Client: My target is the protein component of ribonuclease P from a Chlamydiota bacterium: MSRLKTNGEYRHLRSHSQSHFGQWIIIDYARFSNEESRYGITVTKKFGKAHERNRFKRIVREAFRLAPLPEGIWMNIRPLKKPQSTLDIKSDLDGFHTQQRAKTSC

My starting nanobody is: QVQLQESGGGLVQAGGSLRLSCAASGNIDSSYAMGWYRQAPGKEREFVAGIYRGRTDYADSVKGRFTISRDNAKNTVYLQMNSLKPEDTAVYYCAAFDLDEYTDYWGQGTQVTVSS

How does it sit?

Consultant: Structures and outcomes here are all computed, not measured. Numbering runs sequentially along each chain, without an antibody scheme. The binder's Ala33, Phe47, Tyr52 and Asp57 gather around target Phe21, while its Arg55 pairs with target Asp28. CDR3 lies against target Lys46, Phe47 and the stretch from Pro79 to Lys81.

Client: In the binder's CDR2, Arg55 also hydrogen-bonds to target Ser17, and in CDR3, Leu99 rests on target Leu80. Does Arg55→Met + Leu99→Gln help or harm binding?

Consultant: It is predicted to harm it badly, and no reliable pose emerges. Losing the charge pair or making a hydrophobic contact polar could each be responsible.

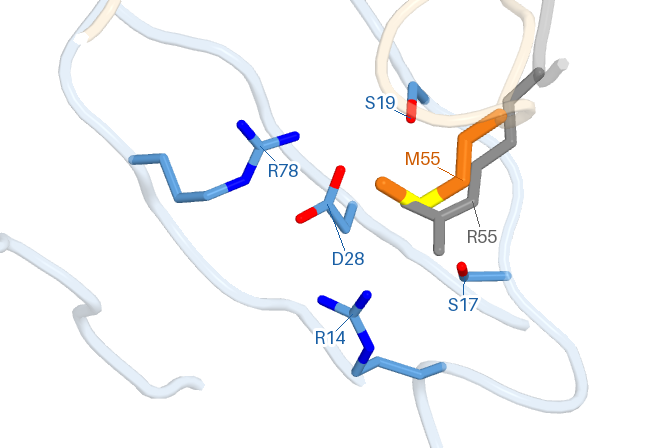
Arg55→Met near target Ser17 and Asp28, with the old side chain gray, the new one orange and target residues blue. Only one of the repeated predictions is pictured each time, with dashes for its possible hydrogen bonds; a bond that most other predictions lack is treated as absent in the text.

Client: Binder Gly50, in CDR2, just grazes target Phe21. Is Gly50→Met at least as good as the parent sequence, our best so far?

Consultant: No, it is predicted to fall far short, with no dependable placement. There is probably little room for a side chain here in this pose.

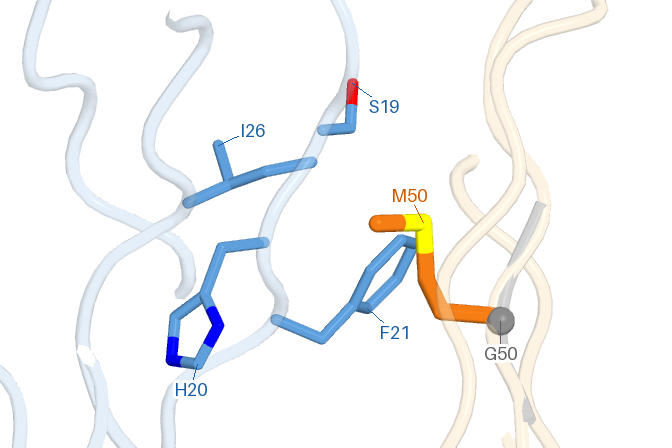
Gly50→Met laid onto the parent's pose, near target Phe21 and Ile26.

Client: Binder Arg55 holds target Ser17 and Asp28, and Phe97 in CDR3 leans on target Leu80. Should Arg55→Gln + Phe97→Trp increase affinity?

Consultant: No, a decrease is expected, and the pose is uncertain. Glutamine cannot form a salt bridge and tryptophan may crowd Leu80, but this mutant cannot separate those effects.

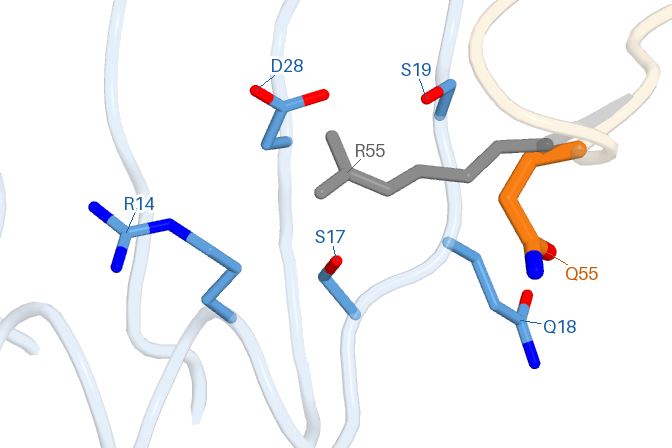
Arg55→Gln near target Ser17 and Asp28.

Client: Binder Gly50 skims target Phe21, while Tyr102 in CDR3 lies against target Lys46, Phe47, Pro79 and Lys81. Does Gly50→Tyr + Tyr102→Leu help or harm?

Consultant: Neither, really, in the prediction, so the parent stays. The nanobody docks differently, though: Tyr50 meets target Phe21 and Leu80, and Leu102 moves to target Leu13, Arg14, Asp28 and Asn76. The tie therefore doesn't show that either swap suits the original pose.

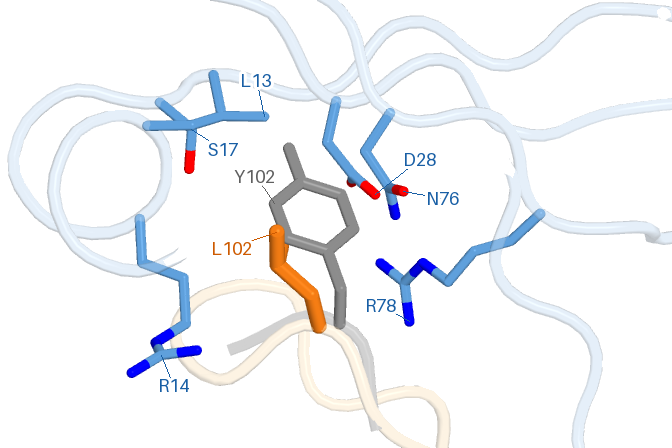
Tyr102→Leu near target Leu13, Arg14, Asp28 and Asn76, with the old binder laid onto the new pose.

Client: In CDR3, Asp100 hardly reaches target Thr44 and Lys46, and Glu101 forms a salt bridge with that lysine. Does Asp100→Glu + Glu101→Tyr keep up with the parent?

Consultant: Yes, it is predicted to surpass it, and becomes the parent sequence. Glu100 makes a backbone hydrogen bond to Thr44, Tyr101 lies along Lys46, and binder Tyr102 gains contact with Thr44. A snugger loop may outweigh the lost salt bridge, though neither swap can take sole credit.

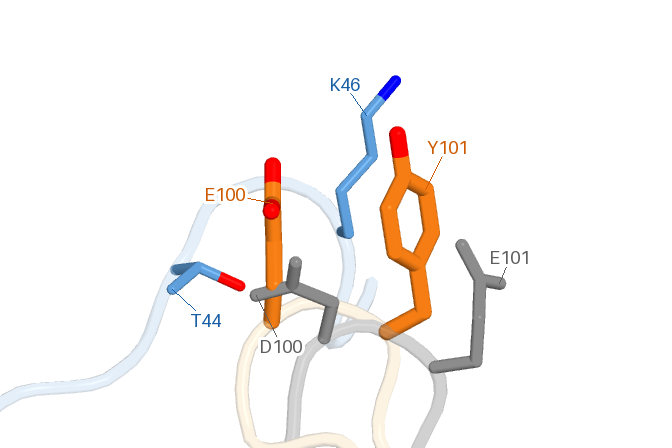
Asp100→Glu + Glu101→Tyr beside target Thr44 and Lys46.

Client: Thr56 in CDR2 brushes target Ser19. Binder Tyr102 now hydrogen-bonds to target Thr44 and contacts target Lys46, Phe47 and Pro79. Is Thr56→Glu + Tyr102→Phe expected to raise affinity?

Consultant: No, it is expected to lower it. Glu56 stays peripheral. Phe102 sits against target Phe47, Pro79 and Lys82 but loses Thr44, plausibly for want of a hydroxyl. Binder Arg55 also loses a hydrogen bond to Ser19.

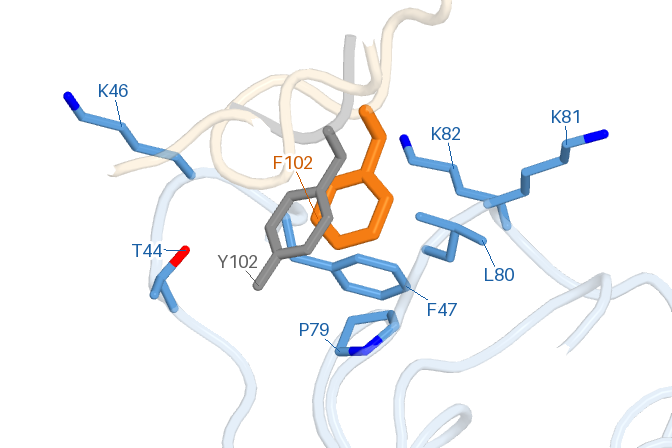
Tyr102→Phe among target Thr44, Phe47, Pro79 and Lys82.

Client: In this parent, Arg55 hydrogen-bonds to target Ser17 and Ser19, touches target Gln18 and pairs with Asp28. Does Arg55→Gln alone help or harm?

Consultant: It does severe harm in the prediction, leaving no trustworthy pose. With the swap isolated, it appears that a neutral amide cannot replace arginine's reach and positive charge.

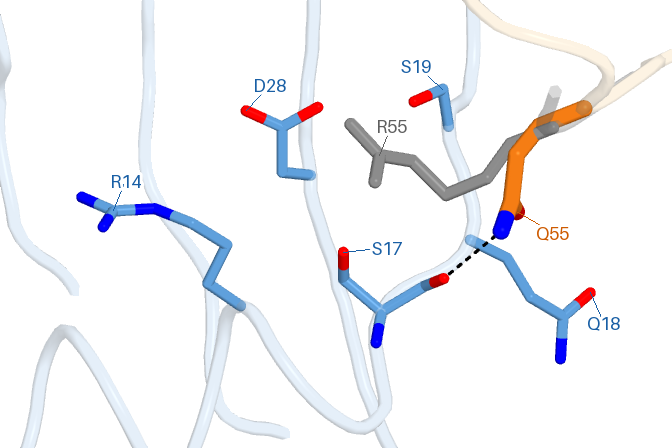
Arg55→Gln near target Ser17, Gln18, Ser19 and Asp28.

Client: Binder Gly50 sits at the edge of target Phe21, and Tyr102 bonds to target Thr44. Does Gly50→Thr + Tyr102→His match the parent?

Consultant: No, its predicted binding is weaker. The pose shifts: Thr50 still only grazes Phe21, while His102 ends up hydrogen-bonding to target Ser17, Ser19 and Asp28. Those bonds apparently don't make up for leaving the original arrangement.

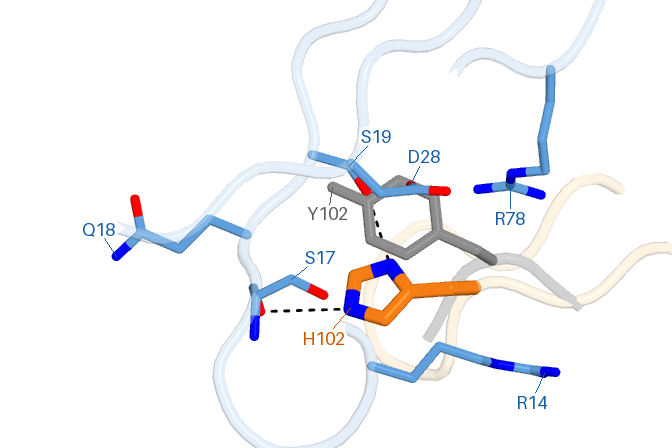
Tyr102→His near target Ser17, Ser19 and Asp28, with the old binder laid onto the new pose.

Client: Ala33 in CDR1 sits against target Phe21, and binder Tyr102 spans target Thr44 to Pro79. Would Ala33→Leu + Tyr102→Ser increase affinity?

Consultant: No, a large decrease is expected, without a credible pose. Leucine may overfill the space beside Phe21, and serine offers little nonpolar surface to target Phe47 and Pro79. Either could be the cause.

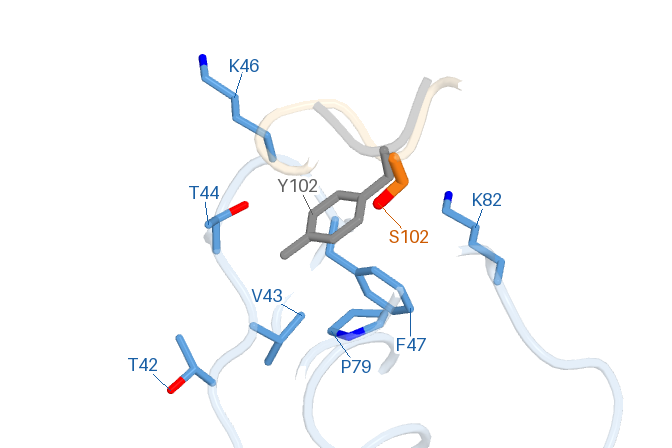
Tyr102→Ser laid onto the parent's pose, near target Thr44, Phe47 and Pro79.

Client: Back at binder Arg55, with its links to target Ser17, Ser19 and Asp28, does Arg55→Ser help or harm?

Consultant: It harms predicted binding. Ser55 only skims target Gln18 and Ser19, presumably being too short to reach further, and has no charge to offer Asp28. The contacts don't explain why it costs less than glutamine.

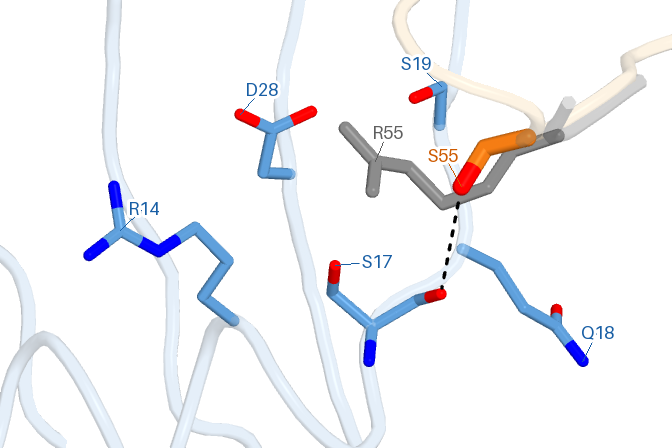
Arg55→Ser near target Gln18, Ser19 and Asp28.

Client: Asp57 in CDR2 lies along target Ser19, His20 and Phe21, hydrogen-bonding to the Phe21 backbone. Binder Tyr102 still holds target Thr44. Does Asp57→Ser + Tyr102→Trp clear the parent's bar?

Consultant: No, it is predicted to miss by a wide margin, and its placement is unresolved. Serine may miss the backbone bond, and tryptophan may be too bulky for the tyrosine's site.

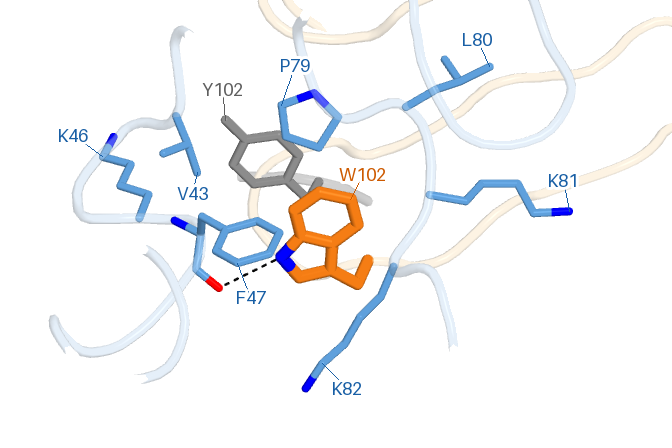
Tyr102→Trp near target Lys46, Phe47, Pro79 and Lys82.

Client: Asp104 in CDR3 pairs with target Lys81 in the starting design, but scarcely reaches it in this parent. Should Asp104→Glu increase affinity?

Consultant: Yes, an increase is expected, and this mutant becomes the parent sequence. Glu104 forms a salt bridge with Lys81. The extra methylene likely carries the same charge into range.

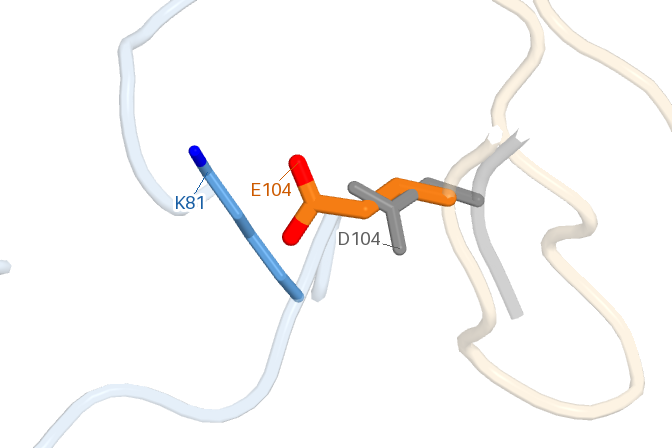
Asp104→Glu beside target Lys81.

Client: Binder Tyr102 keeps its hydrogen bonds to target Thr44, with its ring against target Phe47 and Pro79. Does Tyr102→Phe by itself help or harm?

Consultant: The prediction is that it harms. Phe102 contacts target Phe47, Pro79 and Lys82, but both it and binder Glu100 lose their bonds to Thr44. When this position carries such a ring, the hydroxyl seems to help seat the loop.

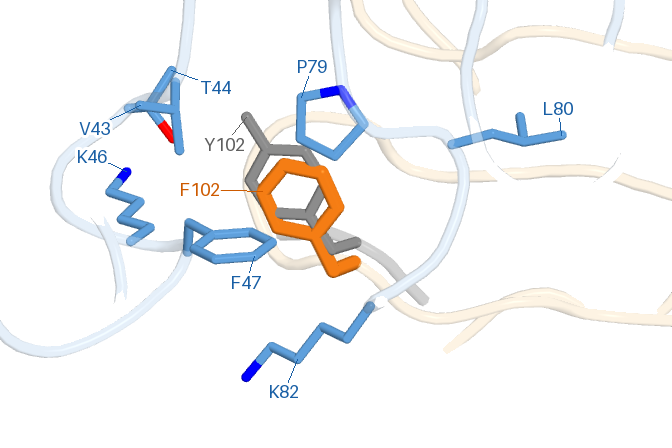
Tyr102→Phe among target Thr44, Phe47, Pro79 and Lys82.

Client: Binder Asp57 now hydrogen-bonds to target Gln99 as well as the Phe21 backbone. Is Asp57→Tyr at least the parent's equal?

Consultant: No, it is predicted to be far weaker, with no convincing pose. A large ring probably cannot fit where the compact carboxylate meets the target's strand.

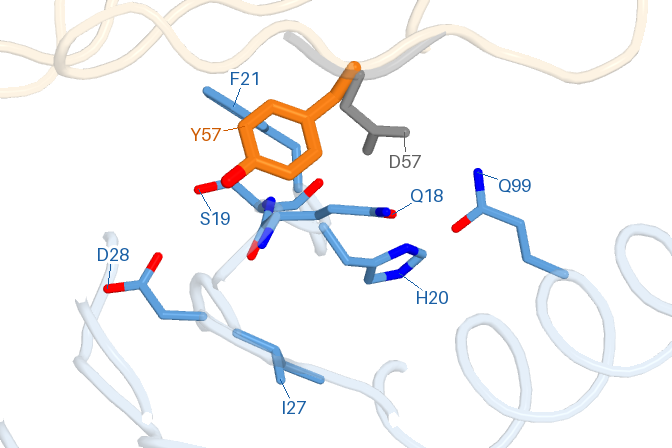
Asp57→Tyr laid onto the parent's pose, near target Ser19, His20, Phe21 and Gln99.

Client: With Asp57 making those same bonds, is Asp57→Ser alone expected to increase affinity?

Consultant: No, a steep drop is expected. Ser57 still touches Phe21, but bonds to the target's Ser19 backbone instead and loses His20 and Gln99. Elsewhere, binder Glu104 settles against Lys81 and Tyr102 loses its packing on Thr44. Since small and large replacements both suffer, aspartate's particular hydrogen bonding is probably what counts.

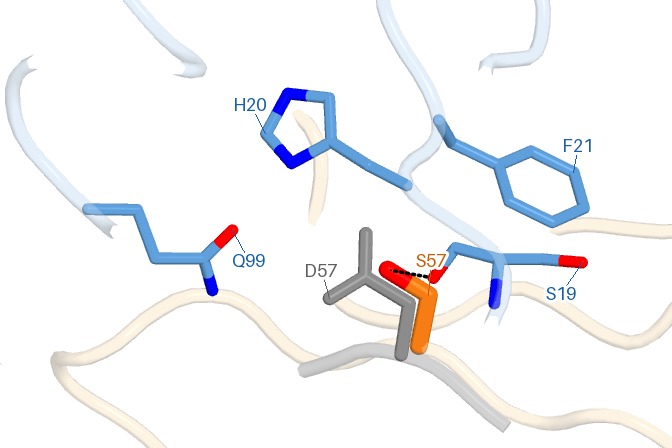
Asp57→Ser near target Ser19, His20, Phe21 and Gln99.

Client: Met34 in CDR1 has only a glancing contact with target Phe21. Binder Tyr102 bonds to target Thr44 and contacts target Lys46, Phe47 and Pro79. Does Met34→Leu + Tyr102→Val help or harm?

Consultant: It is predicted to help, and becomes the parent sequence. Leu34 remains marginal, while Val102 gives up Thr44 and nestles among target Phe47, Pro79, Lys81 and Lys82. Binder Arg55 gains packing on Ser19, Phe97 on Lys81 and Glu100 on Lys46, although Glu104 loses its salt bridge. A compact hydrophobic residue may let the loop settle closer, making the tyrosine's bonds dispensable, but Leu34 could contribute too.

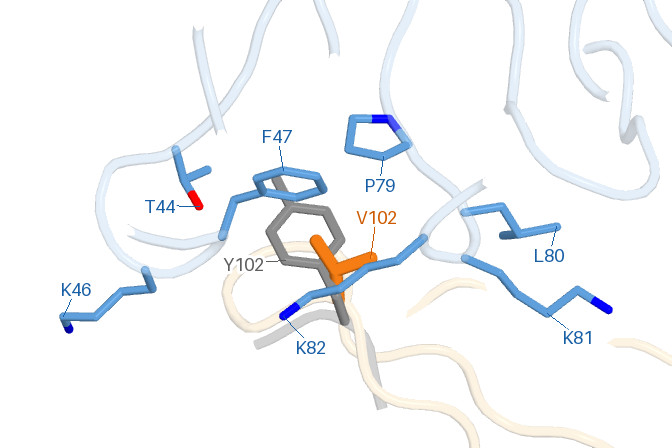
Tyr102→Val among target Phe47, Pro79, Lys81 and Lys82.

Client: Binder Gly50 borders target Phe21, and Phe97 now rests on target Leu80 and Lys81. Does Gly50→Ser + Phe97→Trp hold level with the parent?

Consultant: No, it falls well short in the prediction, and no pose is secure. Both swaps add bulk, so crowding is plausible, though I can't say at which position.

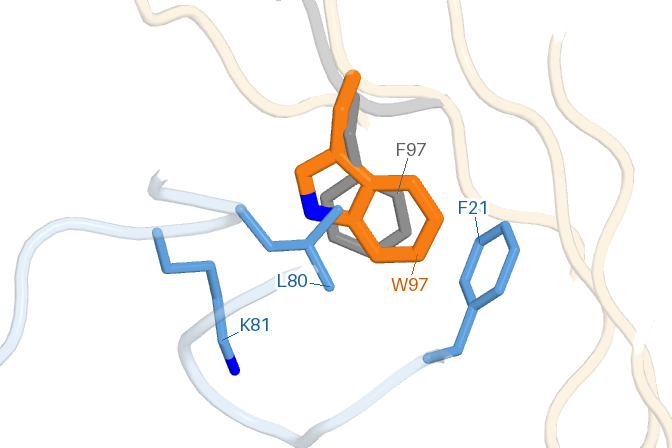
Phe97→Trp laid onto the parent's pose, near target Phe21, Leu80 and Lys81.

Client: Binder Arg55 runs along target Ser17 to Ser19 and pairs with Asp28, while Tyr101 both lies against and hydrogen-bonds to target Lys46. Would Arg55→Trp + Tyr101→Asp raise affinity?

Consultant: No, a large loss is expected. Trp55 keeps only target Gln18. Asp101 touches Lys46 without forming a salt bridge, and binder Glu100 loses its packing there. The missing arginine fits the earlier losses, but the second swap may add to the damage.

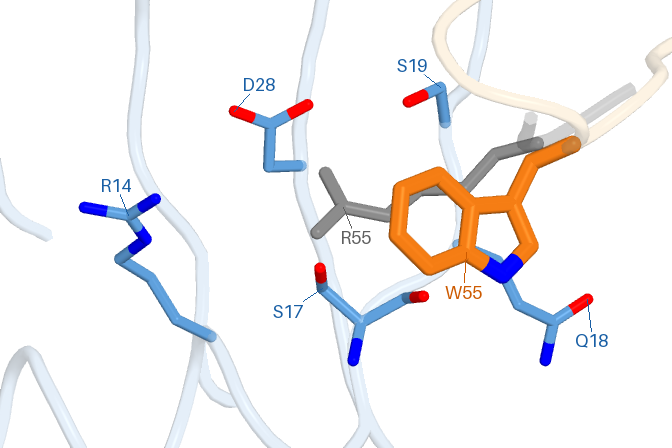
Arg55→Trp near target Ser17, Gln18, Ser19 and Asp28.

Client: Which design comes out best?

Consultant: The one carrying Met34→Leu + Asp100→Glu + Glu101→Tyr + Tyr102→Val + Asp104→Glu. It is predicted to bind far better than the starting design, with a confidently modelled interface. Its sequence is: QVQLQESGGGLVQAGGSLRLSCAASGNIDSSYALGWYRQAPGKEREFVAGIYRGRTDYADSVKGRFTISRDNAKNTVYLQMNSLKPEDTAVYYCAAFDLEYVTEYWGQGTQVTVSS

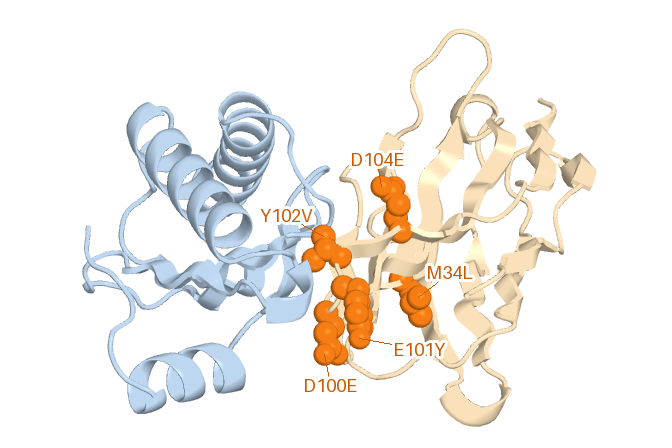
The whole final complex, with the target pale blue, the binder pale orange and side chains that differ from the start as orange spheres.

Client: What does this target want from a binder?

Consultant: The predictions favor keeping the CDR2 anchors: Arg55, long and positive, for target Asp28 and Ser17, and Asp57, compact and acidic, for the backbone of target Phe21. Every replacement tried at either position comes with weaker predicted binding. Around the Phe21 ring, the best design retains binder Ala33, Phe47 and Tyr52, with glycine at 50. No mutant with a side chain at 50 improves on its parent, and the one that ties docks differently.

In CDR3, they favor hydrophobic Phe97 and Leu99 on target Leu80, and Glu100 with Tyr101 around target Lys46, where Glu100 finally supplies a salt bridge. Glutamate outdoes aspartate at 104 beside target Lys81, although the best design keeps only packing there. Position 102, facing target Phe47 and Pro79, does well with tyrosine bonded to target Thr44, and better with valine when Leu34 accompanies it.

They argue against phenylalanine at 102 and against disturbing either CDR2 anchor. Leucine at 33, tryptophan at 97, and serine, histidine or tryptophan at 102 also look unpromising, but each appears only alongside another swap, so that warning is less certain.